The surface this binder covers is built from a loop carrying a leucine and an asparagine, a strand lined with lysines and isoleucines, and one face of a helix. It belongs to a bacterial dinitrogenase iron-molybdenum cofactor biosynthesis domain-containing protein, and our binder is a nanobody. Every structure and outcome we discuss is a model prediction, with no experiment behind it.

Here is the target: MKVGVVLEDEKGLNGDVCAHFGQCKYFLIADIDNDKKKIININIVPNLAQHGGGGCVAVDEILKHNVTHVIAGGMGMGAQQKFLSAAVKVFGCSGKVQTALDNLMKDSLGGIDPCLDHGKGDECH

And here is the starting nanobody: QVQLVESGGGLVQVGGSLRLSCVVSGSVSFINYVGWYRQAPGKRREMVADIFSARNIDYAGSVKGRFTISRDNAKKTSYLQMNNVKPEDTGVYYCRLLYNGEYWGQGTQVTVSS

Predicted starting complex, target first:
Amino acid sequence: MKVGVVLEDEKGLNGDVCAHFGQCKYFLIADIDNDKKKIININIVPNLAQHGGGGCVAVDEILKHNVTHVIAGGMGMGAQQKFLSAAVKVFGCSGKVQTALDNLMKDSLGGIDPCLDHGKGDECH
Amino acid sequence: QVQLVESGGGLVQVGGSLRLSCVVSGSVSFINYVGWYRQAPGKRREMVADIFSARNIDYAGSVKGRFTISRDNAKKTSYLQMNNVKPEDTGVYYCRLLYNGEYWGQGTQVTVSS
Repeated sequence: MKVGVVLEDEKGLNGDVCAHFGQCKYFLIADIDNDKKKIININIVPNLAQHGGGGCVAVDEILKHNVTHVIAGGMGMGAQQKFLSAAVKVFGCSGKVQTALDNLMKDSLGGIDPCLDHGKGDECH
Repeated sequence: QVQLVESGGGLVQVGGSLRLSCVVSGSVSFINYVGWYRQAPGKRREMVADIFSARNIDYAGSVKGRFTISRDNAKKTSYLQMNNVKPEDTGVYYCRLLYNGEYWGQGTQVTVSS
């Protein structure tokens, strides 16, 4: 299981989940052994789409890292539909990255709310 | 600028006890994930114990009930308490940190003698 988490800052596991999927500077990519419910490794990569193109371009960027699951505070409907088409599961969570990953491994995360996106800048066309 | 330094290794008799320490220095403010791994000569490095968040502690089956992992974030230090050691516990012990990437210490030798 390969999980992408949008980062509010550069603090890795000590950081916060970003509230707006398409606007965050970095992705944390976590390799998780789903059978053992354990983090195997993490990596931080830049979100090369953070300055334009909105959520759809950010979807293309994170998909290059072969993610199967994505966690964000909020995400526009266009980006959510793009992940669905790529068979990527999307979850909503705010707060600490460590808590989001722990809850994902415990199956305690819910779906992401499209109404959390405050603007049409995150829309795909 | 993240460094991990293990200490506390040495010679220990079968059935004895030893406590290993891993001190984390650099830009890390809080240990979230830390693991202890070991490597015997001619064998692959294997997980011994790890801890993630407040509630995720895991042990290899061969050490469960004998070893205890802990962390003290005031000191940015992880401990591995080794009790009732066996000859098969001999090896180099490494700490592993996940923070904004993966970090390893240089290791500390543990030798169990009869």

We number straight along each chain, without an antibody numbering scheme. On the target, the loop holds L13 and N14, the strand runs from K37 through I42, and the helix presents Q98, L101, D102, M105 and K106. The nanobody's CDR1 meets the loop and helix, CDR2 meets all three, and CDR3 meets the loop and strand. Each candidate is made from the best design so far, which we call the template, and is compared with it.

## Candidate 1: E102->P

The E102->P variant is one to drop, as it is predicted to bind worse. This CDR3 glutamate only grazes the target's N41, yet with proline the model cannot place the nanobody confidently. So faint a contact hardly explains that. Proline restricts the backbone and may distort the loop.

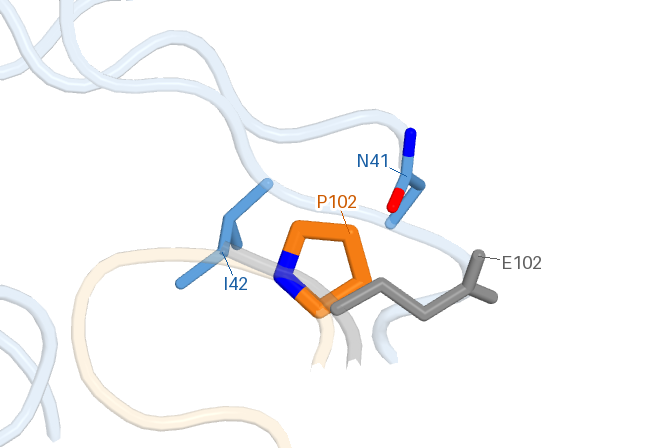
E102->P beside target N41 and I42, with the old side chain gray, the new one orange and target residues blue. Only one of the repeated predictions is pictured each time, with dashes for its possible hydrogen bonds; the text counts only contacts that most of the models share.

## Candidate 2: Y99->V

In our calculations, Y99->V is predicted to strengthen binding. The CDR3 tyrosine rests against target K11 and N14, while its backbone hydrogen-bonds to that of L13. Valine gives up K11 but keeps the other two, and the nanobody's N56 gains a hydrogen bond to the target's K37 backbone. A compact, branched side chain may suit this backbone pairing better. V99 joins the template.

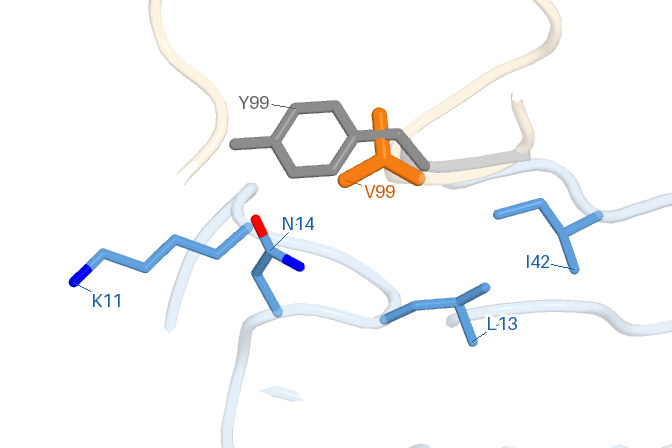
Y99->V with target K11, L13, N14 and I42.

## Candidate 3: G101->W

Modelling G101->W suggests poorer binding. The CDR3 glycine just brushes target I42, and tryptophan does no more than brush I42 and N43. The big ring finds little to hold, and losing glycine's flexibility may be the cost. We keep glycine.

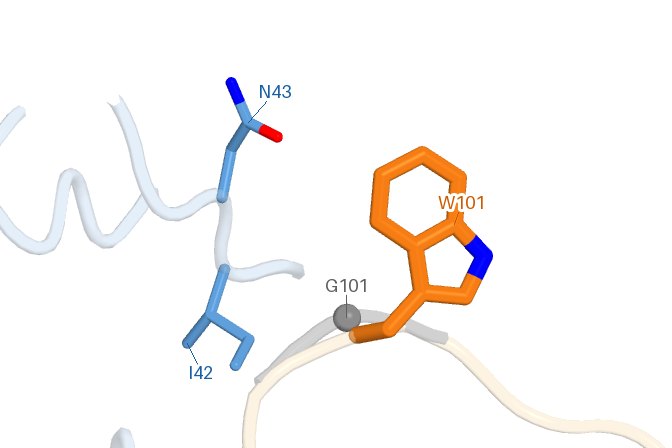
G101->W with target I42 and N43.

## Candidate 4: N32->V

The predicted outcome for N32->V, set against the template, is a gain. In CDR1, the asparagine leans on target L13 and Q98 and hydrogen-bonds to N14 and Q98. Valine keeps the packing and loses those bonds. A polar group must shed water to bind, so the bonds may have been worth less than a nonpolar neighbour for L13. We carry V32 forward.

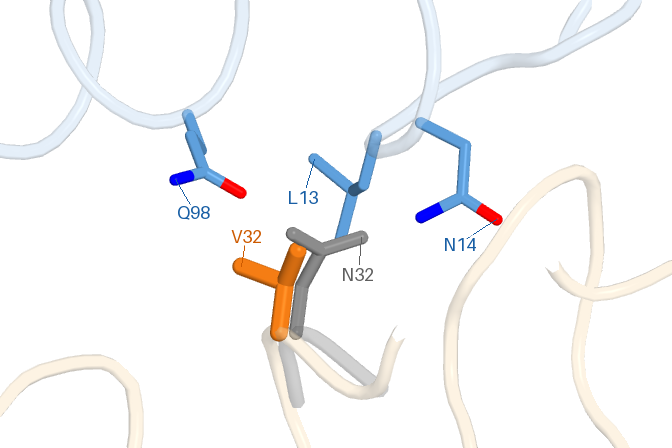
N32->V with target L13, N14 and Q98.

## Candidate 5: V32->H/F52->K

Judged against the template, V32->H/F52->K gives greatly diminished predicted binding. V32 sits on target L13 and Q98, and F52, in CDR2, nestles among L13, I39, Q98, L101, D102 and M105. With both replaced, no reliable binding arrangement emerges. Polar side chains probably suit this largely hydrophobic patch badly, though we cannot divide the blame. Neither edit stays.

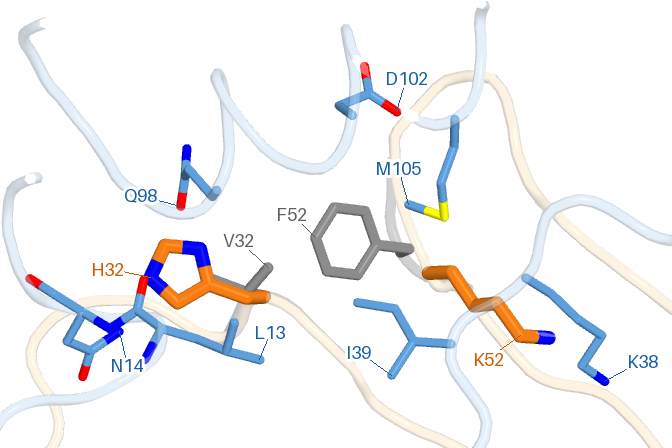
V32->H/F52->K overlaid on the template's pose, with target L13, I39, Q98, D102 and M105 among the residues shown.

## Candidate 6: L98->T

We come to L98->T, and predicted affinity worsens sharply. The CDR3 leucine lies against N41 and I42 on the target's strand. With threonine, the model is unsure where the nanobody sits. A shorter, more polar side chain probably cannot fill the same space, so leucine stays.

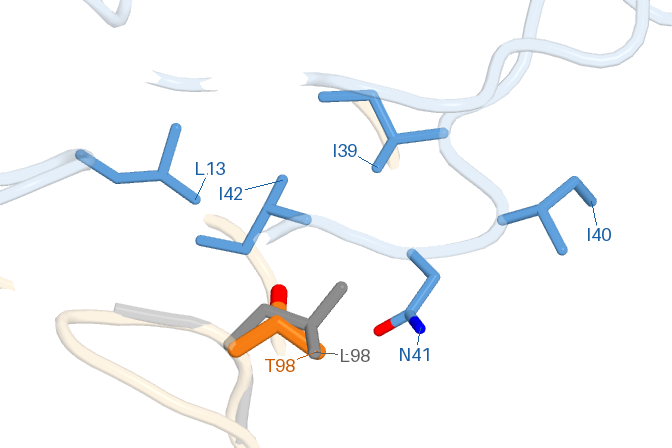
L98->T overlaid on the template's pose, with target L13 and I39 through I42.

## Candidate 7: F30->T

The F30->T variant brings no real gain or loss in predicted binding. In CDR1, F30 touches target N14 with its ring and hydrogen-bonds to it through its backbone. Threonine retains only the backbone bond. The nanobody's S29 adds a bond to N14, while F52 loses touch with target Q98. The ring appears dispensable, but without a gain the template stands.

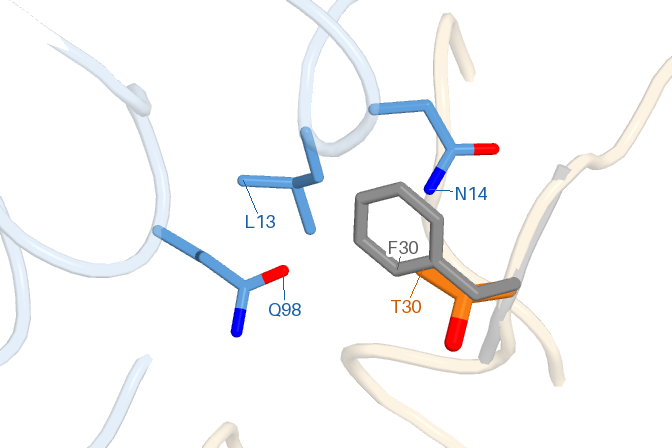
F30->T with target L13, N14 and Q98.

## Candidate 8: F30->I

By our calculations, F30->I leaves binding about the same. Again the backbone bond to target N14 survives, the ring's contact goes, and S29 adds a bond to N14. The nanobody also loses F52's contact with Q98 and N56's bond to K37, apparently at little net cost. We keep F30.

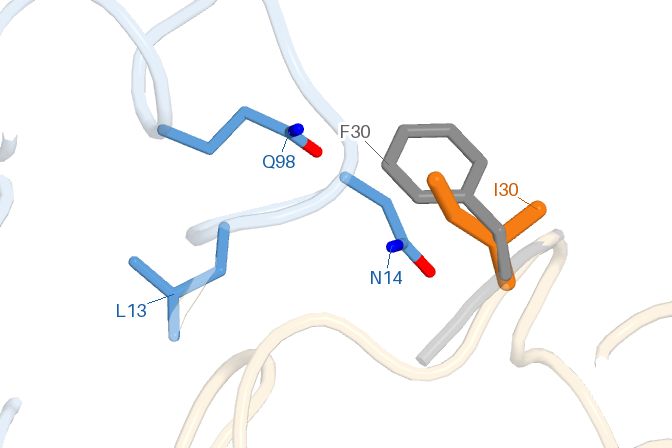
F30->I with target L13, N14 and Q98.

## Candidate 9: F30->L

Modelling F30->L suggests essentially unchanged binding. Leucine also holds target N14 by its backbone alone, with the same extra bond from S29. This time the nanobody's S53 loses its hydrogen bond to target D102. These small exchanges seem to cancel, and the template is unchanged.

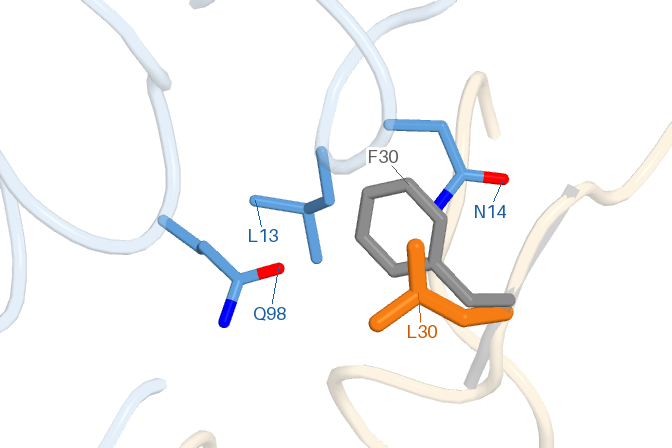
F30->L with target L13, N14 and Q98.

## Candidate 10: S29->N/D50->E

For S29->N/D50->E, the predicted outcome relative to the template is a large loss. Locally, little changes: position 29 in CDR1 keeps its backbone bond to target N14, and position 50 in CDR2 keeps its salt bridge to K38. But the nanobody shifts, and F52 comes away from target L13, I39 and Q98. Either longer side chain could be displacing it, and we take neither.

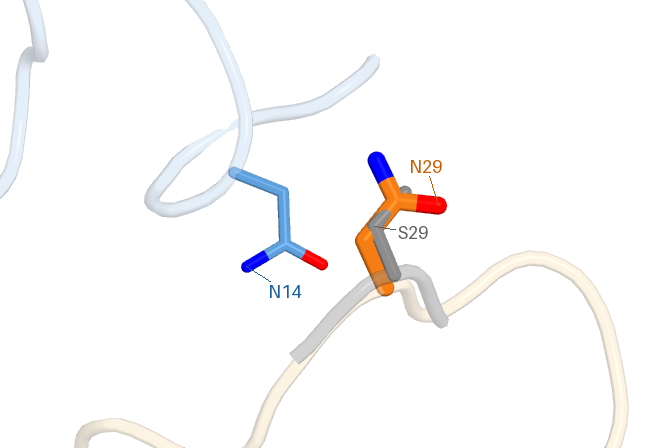
The S29->N half of the pair, with target N14.

## Candidate 11: S53->K/G101->H

Compared with the template, S53->K/G101->H is expected to bind far more weakly. S53, in CDR2, hydrogen-bonds to target D102, and G101 skims I42. The variant yields no trustworthy complex. Lysine's charge complements aspartate, but it may be too long here, or histidine may disturb CDR3, as we suspected of tryptophan. We cannot tell which, and discard both.

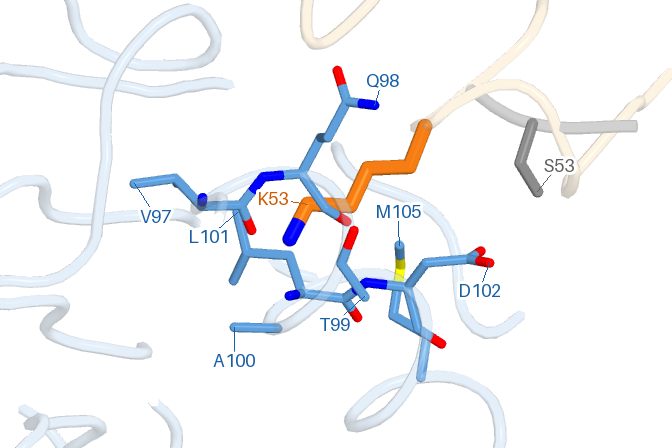
The S53->K half of the pair, overlaid on the template's pose, with target V97 through D102 and M105.

## Candidate 12: D50->G

Next is D50->G, and predicted affinity falls steeply. The aspartate forms a salt bridge with target K38, and with glycine the model finds no convincing placement. The nanobody's D58, which also pairs with K38, seems unable to compensate. Glycine may loosen the nanobody's own strand as well. D50 stays.

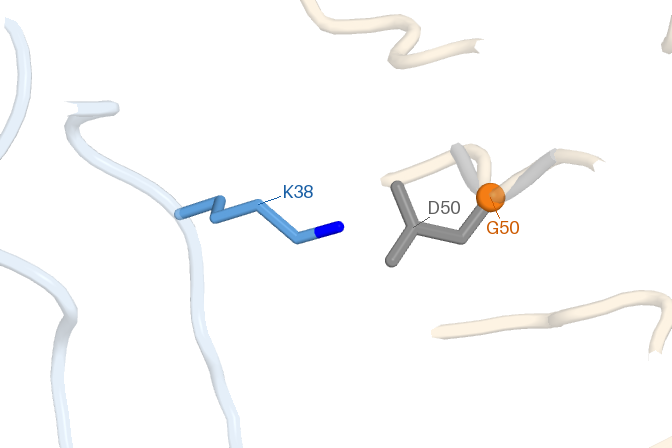
D50->G overlaid on the template's pose, with target K38.

## Candidate 13: F52->M

The F52->M variant is a drop, with weaker predicted binding. Methionine leaves the ring's pocket between the target's loop, strand and helix, instead touching K38 and making a backbone bond with I39. The nanobody's Y33 picks up contacts with target L13, I39 and D102, while V32 loses L13 and S53 loses D102. Hydrophobicity alone seems insufficient, and the flat, rigid ring probably sets the fit. We retain it.

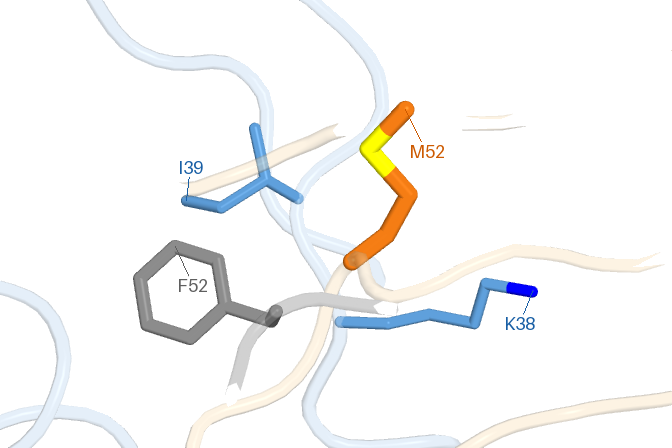
F52->M with target K38 and I39, the template overlaid on the new pose.

## Candidate 14: F30->S

In our calculations, F30->S is predicted to leave binding much as it is. Serine keeps the backbone bond to target N14 and trades the ring's packing for another hydrogen bond to it. With threonine, isoleucine and leucine also tolerated, the backbone seems to do the work here. F30 remains.

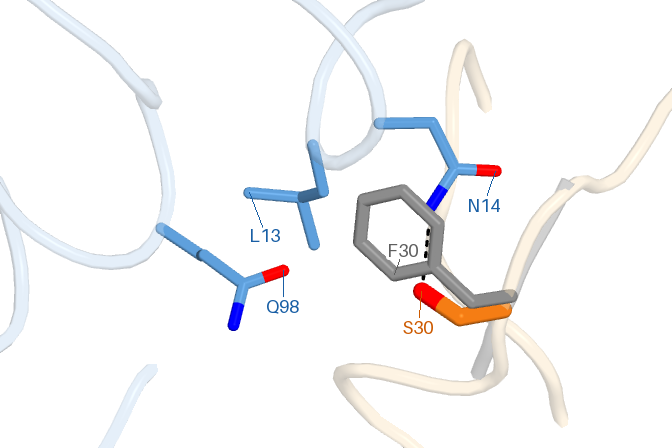
F30->S with target L13, N14 and Q98.

## Candidate 15: A54->E/R55->S

Modelling A54->E/R55->S suggests better binding. In CDR2, R55 presses against target K106, putting two positive charges together, whereas serine only lightly touches D102 and K106. Position 54 has no lasting target contact before or after. Relief of repulsion is a plausible reason, and glutamate may help at a distance, but neither edit is tested alone. Both enter the template.

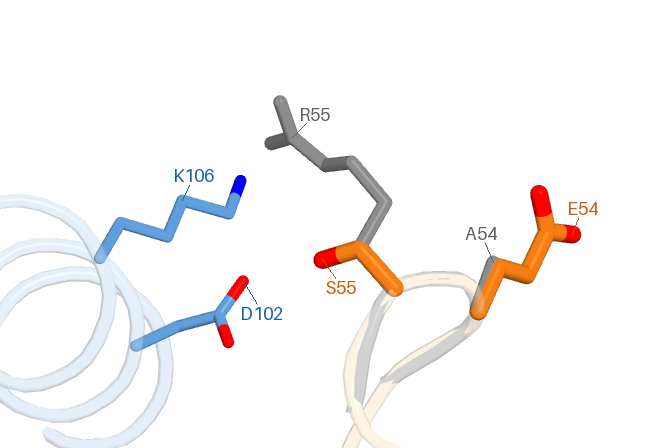
A54->E/R55->S with target D102 and K106.

## Candidate 16: R96->D/V99->L

With the template as our reference, the predicted outcome for R96->D/V99->L is a heavy loss. In CDR3, R96 hydrogen-bonds to the target's I40 backbone and to N41, while V99 holds L13 and N14. The variant has no dependable docked position. Aspartate lacks arginine's reach and hydrogen-bond donors, though leucine may also fit poorly. Both edits are set aside.

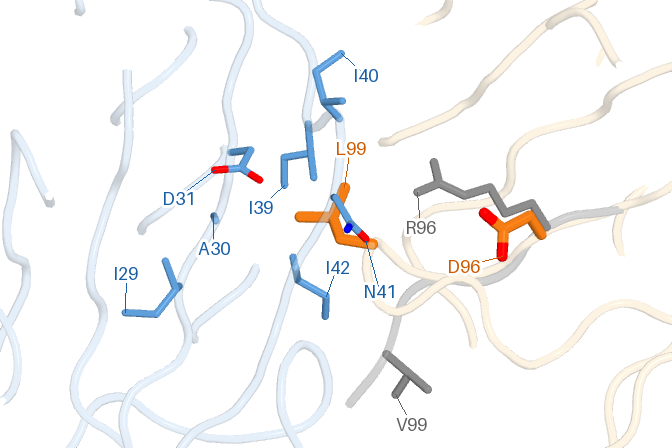
R96->D/V99->L overlaid on the template's pose, with target I29 through D31 and I39 through I42.

## Candidate 17: L98->F

Judged against the template, L98->F gives much poorer predicted binding. Leucine fits against target N41 and I42, but with phenylalanine the model cannot settle on a complex. Since the smaller threonine also fares badly, shape appears to matter as well as hydrophobicity. We keep leucine.

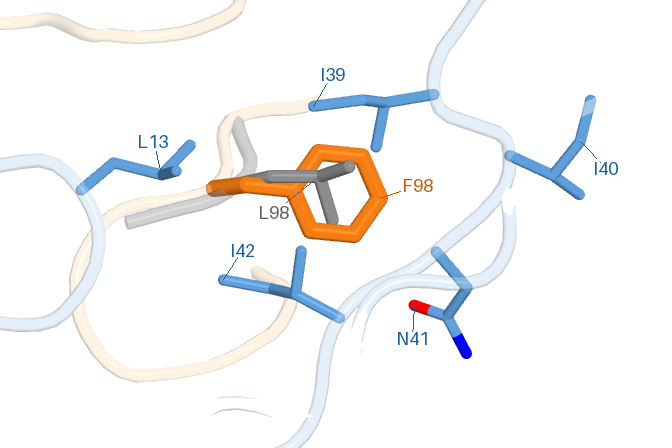
L98->F overlaid on the template's pose, with target L13 and I39 through I42.

## Candidate 18: L98->W

Now L98->W, where predicted affinity worsens greatly. Once more, replacing the leucine beside target N41 and I42 leaves the placement uncertain. Tryptophan is bulkier still, which supports the idea of a snug space suited to leucine. The template stands.

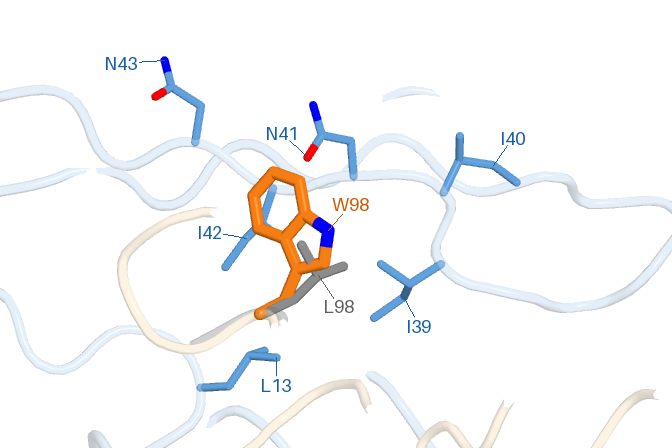
L98->W overlaid on the template's pose, with target L13 and I39 through N43.

## Candidate 19: V99->D

The V99->D variant is predicted to bind worse, so we drop it. Aspartate keeps the backbone pairing with target L13 and replaces valine's packing on N14 with extra hydrogen bonds to both residues. Elsewhere, the nanobody loses S29's backbone bond to N14, F52's contact with L101 and S53's bond to D102. The new bonds may not repay the cost of taking a charge out of water and disturbing the fit.

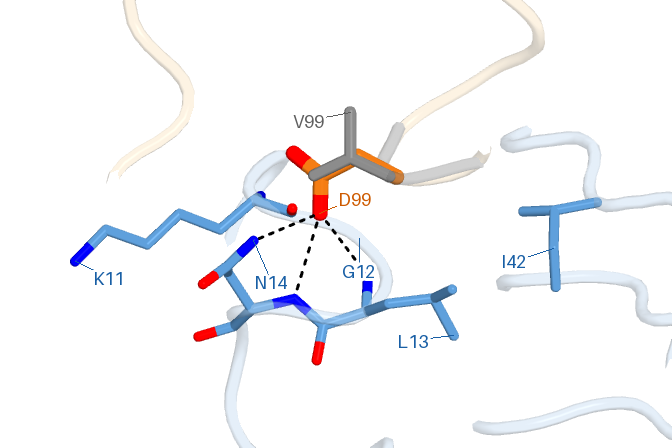
V99->D with target K11 through N14 and I42.

## What this target wants

Our best design is candidate 15, which carries N32->V/A54->E/R55->S/Y99->V. It is predicted to bind far better than the starting nanobody, with a confidently modelled interface.

Its sequence is: QVQLVESGGGLVQVGGSLRLSCVVSGSVSFIVYVGWYRQAPGKRREMVADIFSESNIDYAGSVKGRFTISRDNAKKTSYLQMNNVKPEDTGVYYCRLLVNGEYWGQGTQVTVSS

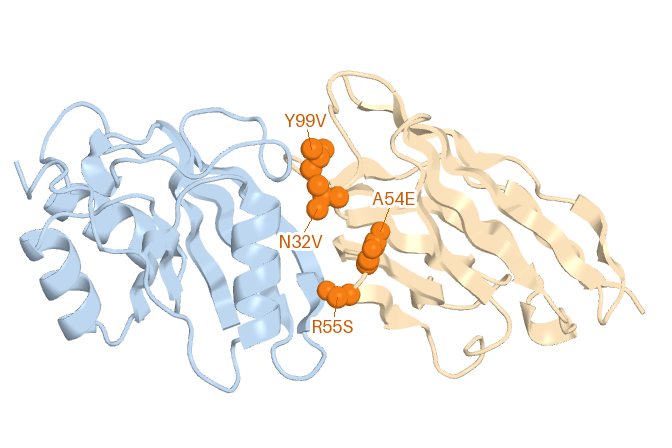
The final complex, with the target pale blue, the nanobody pale orange and the changed side chains as orange spheres.

The predictions favor a hydrophobic centre with closely fitted shapes. On the nanobody, that means phenylalanine at 52, between the target's L13, I39 and helix, and leucine at 98, against N41 and I42. Beside the target's loop, they favor small nonpolar valines at 32 and 99. Position 30 is permissive, apparently because it holds N14 through its backbone.

Around that centre, they favor keeping D50 paired with target K38. The best design also retains D58 at K38, S53 at D102 and R96 at I40 and N41, although none of these is tested alone. Near target K106, they favor E54 and S55 together over the original alanine and arginine.

They disfavor a charged aspartate at 99, tryptophan at 101, proline at 102, and each replacement tried at 50, 52 and 98. On this surface, an added hydrogen bond is no guarantee of better predicted binding, and a side chain that simply fits can be worth more.